The site considered here, on the ThiamineS protein from Synergistales, posed a mixed chemical problem: a nanobody had to cover aromatic side chains while also satisfying the lysines, arginines and glutamate around them. All structures and outcomes below were computed predictions, and none was tested experimentally.

Target sequence: MYVWVTVRLKGQLCWYDKERRRELTLEATSLTVRTILQKLGIPESELYMATVDGAKTSLDQPLKDGATVELLPAIGGG

Starting nanobody: QVQLQESGGGLVQAGGSLRLSCAVSGSISGIYVMDWYRQAPGKQRELVASLINGRTTHYADSVKGRFTITRDNAKNTVYLQMNSLKPEDTAVYYCHAAMPLYPGSDDFEEYWGQGTQVTVSS

Residues were numbered sequentially along each chain, not by an antibody scheme. In the starting model, binder Y32, V33, H96, A98 and F108 surrounded target W15, while binder Y32, I52, T56 and H58 lay against target Y16. Binder D35 formed a salt bridge with target R20, as did binder D106 with target K10 and R22. Each round mutated the incumbent, the best design up to that point.

In the first round, E110→N in CDR3 was strongly disfavored by the calculation. The glutamate had only grazed target W15, and the variant could not be placed reliably on the target. So marginal a contact did not explain the size of the effect.

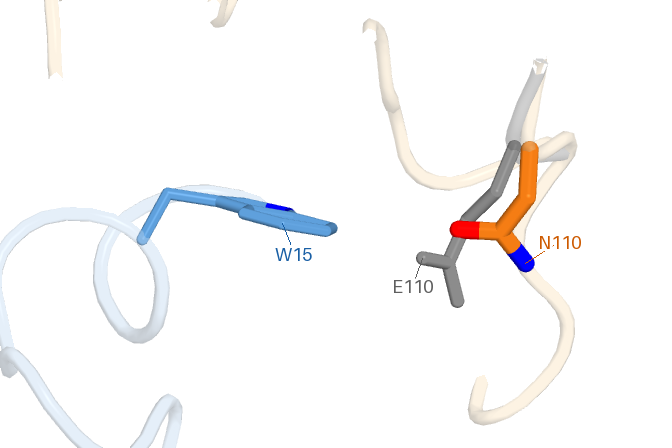
E110→N laid onto the earlier pose near target W15, with the old side chain gray, the new one orange and the target blue. Only one of the repeated predictions is pictured each time, with dashes for its possible hydrogen bonds; the discussion ignores those that don't recur across predictions.

The CDR2 mutation I52→N was predicted to diminish binding sharply. The isoleucine had rested against target Y16, whereas asparagine yielded no dependable model of the complex. A polar amide was probably a poor substitute for hydrocarbon beside this aromatic residue.

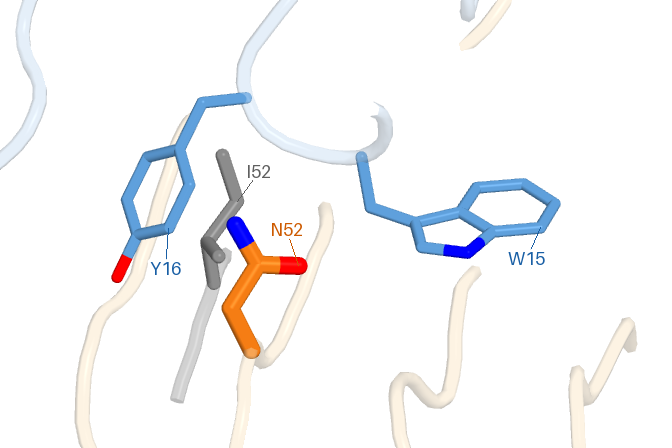
I52→N with target W15 and Y16.

I52→T also underperformed in silico by a wide margin, again leaving the binding geometry uncertain. Threonine kept the β-branch of isoleucine but was smaller and more polar, suggesting that the contact with target Y16 needed nonpolar bulk as well as shape.

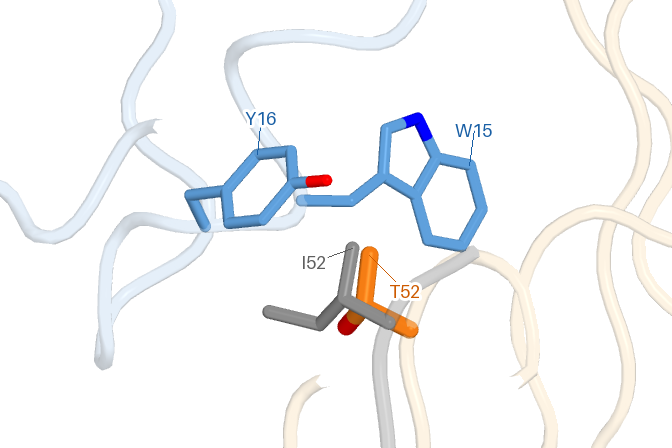
I52→T with target W15 and Y16.

For Y32→K in CDR1, the predicted effect was negative. The tyrosine had contacted target Q12, W15 and Y16 and hydrogen-bonded to Y16 and E46. Lysine might in principle have paired with target E46, but no trustworthy arrangement emerged, possibly because a flexible chain could not replace the ring's broad surface.

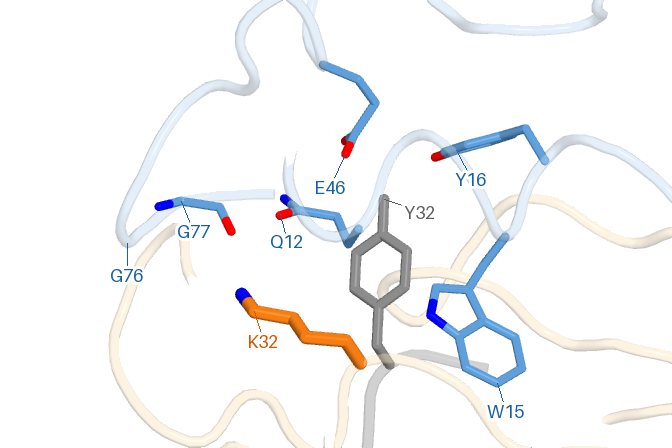
Y32→K with target Q12, W15, Y16 and E46.

D106→Q in CDR3 was predicted to be deleterious. The aspartate had formed salt bridges with target K10 and R22, and hydrogen bonds involving the backbone at target G11 and its own backbone. Glutamine merely rested on target G11, and binder Y32 also lost hold of target Y16. This basic patch appeared to call for a negative charge.

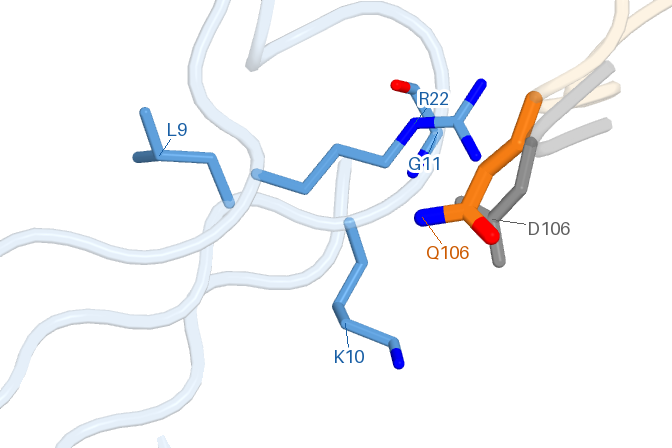
D106→Q with target L9, K10, G11 and R22.

The CDR2 mutation H58→N was favored by the calculation and became the incumbent. Asparagine preserved the hydrogen bond to the backbone of target Y16 but gave up the histidine's packing against that residue. The smaller amide may have made the bond more comfortably, although the contacts alone did not explain the gain.

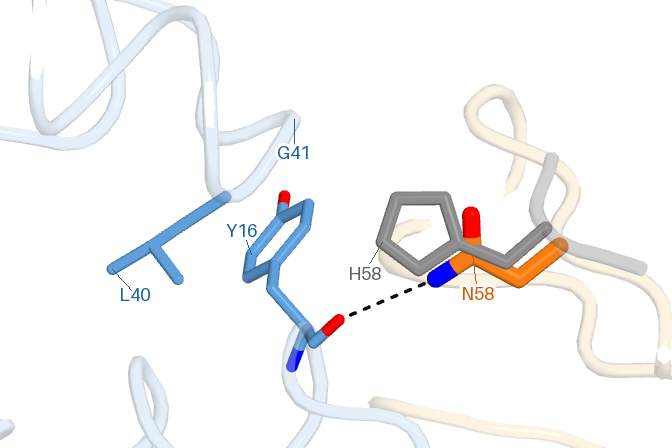
H58→N with target Y16, L40 and G41.

Y32→E + F108→Y underperformed the incumbent in silico. Binder E32 touched only target Q12, abandoning W15, Y16 and E46. In CDR3, Y108 stayed against target G11 and W15 and exchanged packing on Q12 for a hydrogen bond to its backbone, while binder I52 reached target W15. Loss of the ring at 32 was a plausible cause, but the mutations were not separated.

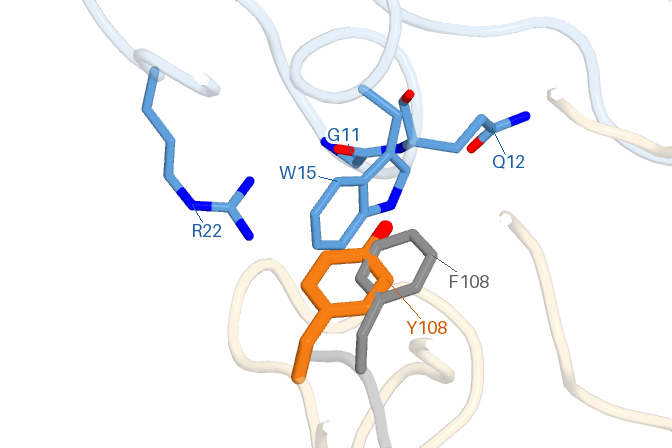
F108→Y with target G11, Q12, W15 and R22.

Y32→F + N58→R was predicted to be neutral and was not kept. Phenylalanine retained the packing against target Q12, W15 and Y16 without the tyrosine's hydrogen bonds. Arginine left target Y16 to bond with the backbone of L40 and G41, and binder L47 and Y59 lost contact with target K18. The ring at 32 seemed more important than its hydroxyl, though the mutations could have offset each other.

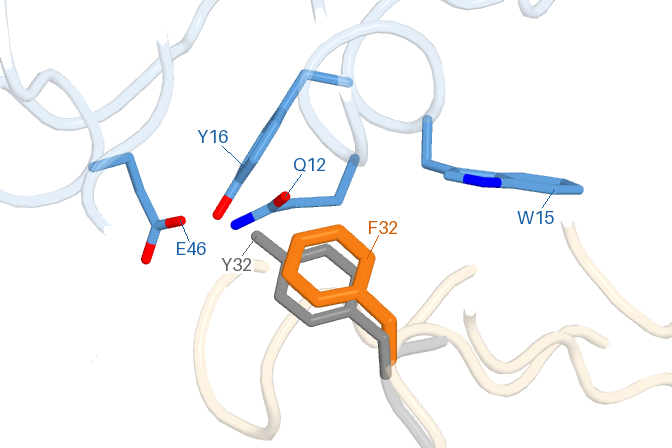
Y32→F with target Q12, W15, Y16 and E46.

T56→V in CDR2 left predicted binding about unchanged, and the incumbent stood. Valine kept the contact with target Y16 and, along with binder R55, reached target P43. Binder K64, however, approached the like-charged target K18, which may have cancelled any gain.

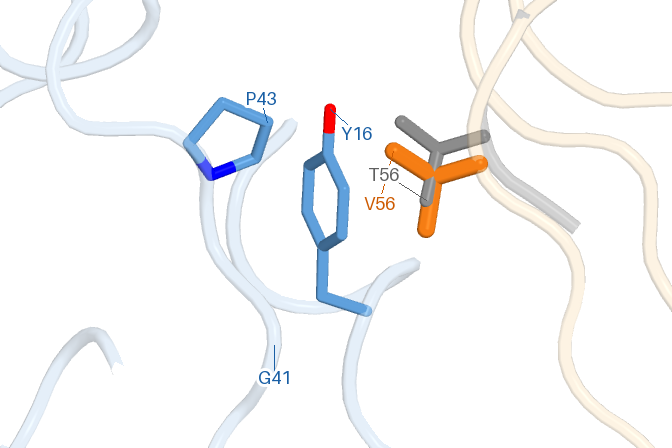
T56→V with target Y16, G41 and P43.

A98→G in CDR3 was predicted to boost binding and was carried forward. Alanine had pressed against target W15, which glycine hardly reached. Binder H96 also lost that contact, but P100 gained it, and F108 extended to target C14 and R22. Removing the methyl group apparently let the loop settle differently around the tryptophan.

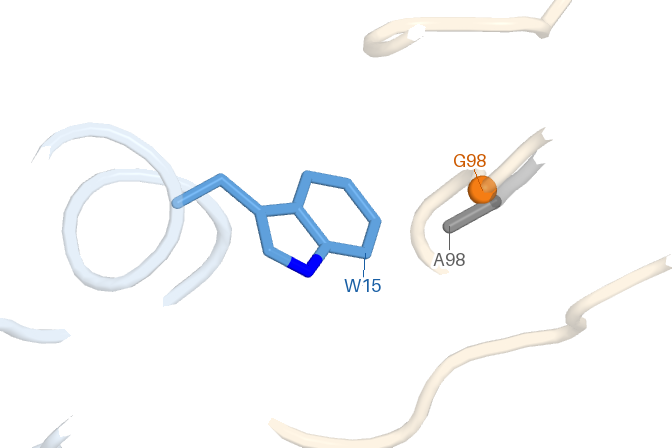
A98→G with target W15.

The predicted effect of N58→D was strongly negative. Aspartate gained a salt bridge with target K18, and binder N53 moved against target E46, but the bond to the backbone of target Y16 disappeared, as did the hydrogen bond between binder Y32 and that residue. Histidine, asparagine and arginine could all donate hydrogen bonds to the target backbone. Aspartate could not, and the new ion pair evidently did not compensate.

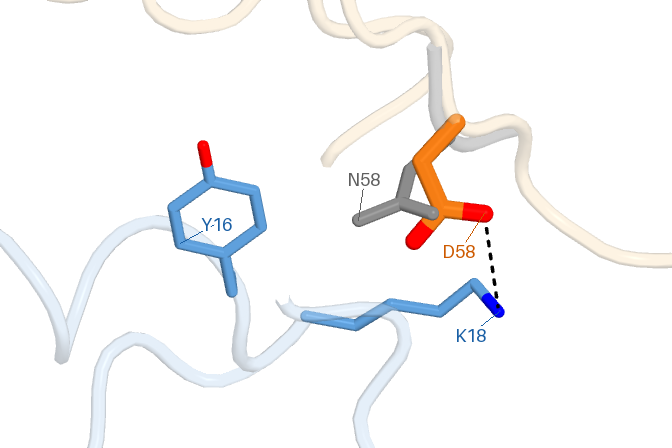
N58→D with target Y16 and K18.

G98→V was heavily disfavored by the calculation. Where glycine had skimmed target W15, valine left the complex without a credible geometry. With glycine ahead of alanine and valine far behind glycine, the position appeared to have little room for a side chain.

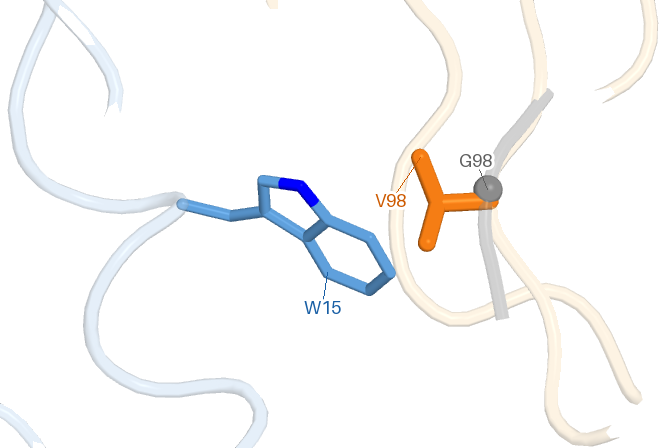
G98→V laid onto the earlier pose near target W15.

M99→T in CDR3 was predicted to be neutral and was set aside. Both residues made only glancing contact with target W15, consistent with a side chain that contributed little to the interface.

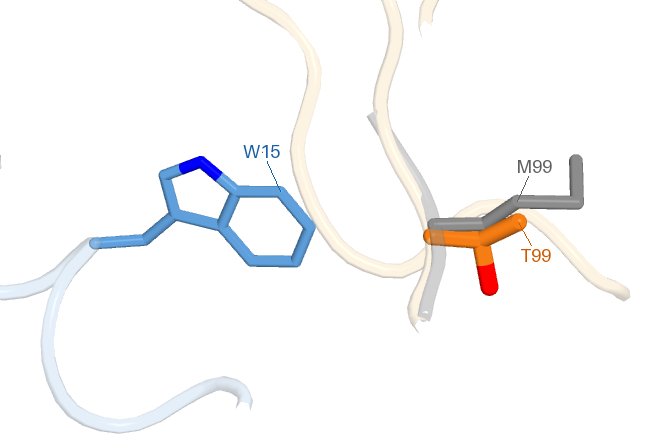
M99→T with target W15.

Y59→Q in CDR2 was predicted to diminish binding. The hydrogen bond to target K18 came from the binder's backbone and survived, so the contacts did not account for the loss. The tyrosine may have supported the nanobody's own structure.

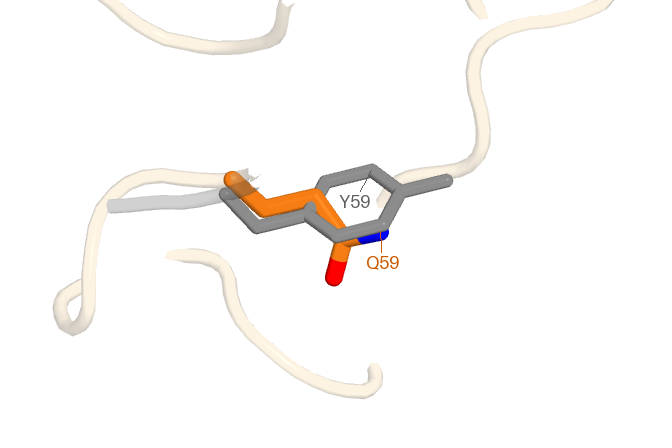
Y59→Q, with no target residue close enough to be drawn.

S50→Y + I52→K, both in CDR2, was predicted to be highly deleterious. Serine had hydrogen-bonded to target R20 and isoleucine had covered target Y16, but the variant's placement was unresolved. Lysine fitted the pattern of polar residues failing at 52, and tyrosine may have crowded target R20, though neither effect was isolated.

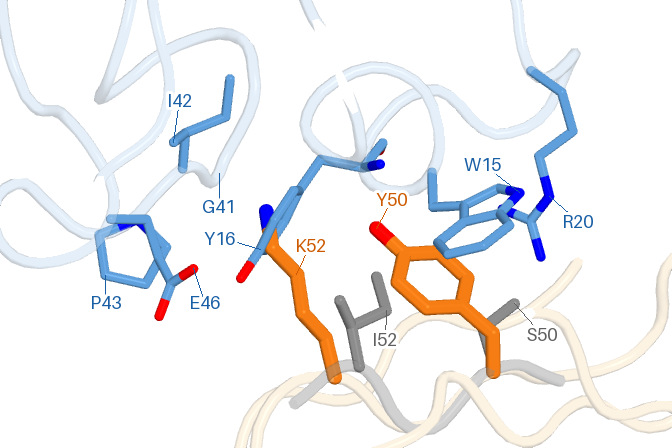
S50→Y + I52→K laid onto the earlier pose, with target W15, Y16, R20 and E46 among the residues drawn.

V33→L + M99→R outperformed the incumbent in silico and replaced it. In CDR1, leucine kept the valine's contact with target W15 and also reached target R20, while binder R99, like methionine, only brushed target W15. The leucine's longer reach offered a plausible explanation, but neither mutation was tested alone.

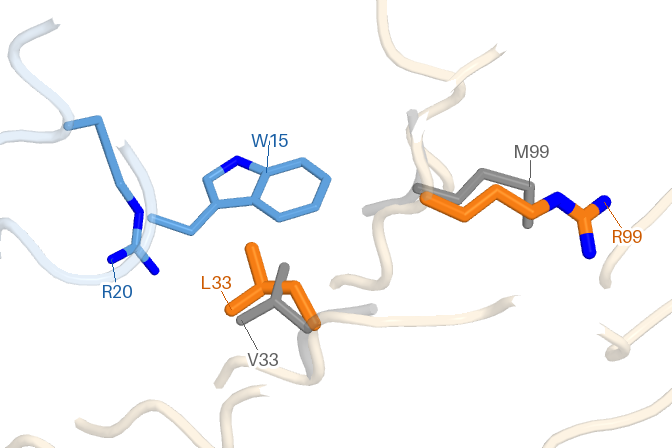
V33→L + M99→R with target W15 and R20.

The best design overall therefore carried V33→L + H58→N + A98→G + M99→R. It was strongly favored over the starting nanobody by the calculation, and its interface was modelled with confidence.

Final nanobody: QVQLQESGGGLVQAGGSLRLSCAVSGSISGIYLMDWYRQAPGKQRELVASLINGRTTNYADSVKGRFTITRDNAKNTVYLQMNSLKPEDTAVYYCHAGRPLYPGSDDFEEYWGQGTQVTVSS

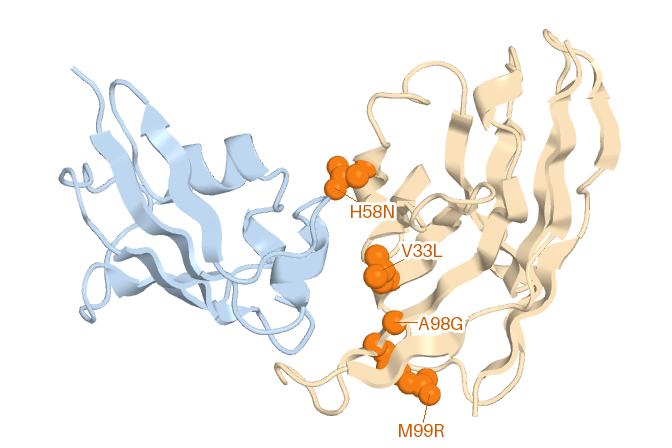
The final complex, with the target pale blue, the binder pale orange and side chains that differ from the start as orange spheres.

Taken together, the predictions favored a close, largely nonpolar cover for target W15 and Y16. In the binder this meant an aromatic ring at 32, isoleucine at 52, leucine at 33 (tested only with R99), and P100 and F108 against the tryptophan, with glycine at 98 apparently making room. Around this core, they favored an acidic residue at 106 for target K10 and R22, and a neutral hydrogen-bond donor at 58 for the backbone of target Y16. Binder D35 and S50 held target R20, N53 bonded to target E46, and L47 and D61 met target K18, although none of these was varied alone. Positions 56 and 99 tolerated the substitutions tried. The calculations argued against polar residues at 52, charge at 32, aspartate at 58, bulk at 98 and neutralizing 106, and for retaining Y59 and E110 despite their slight side-chain contact with the target.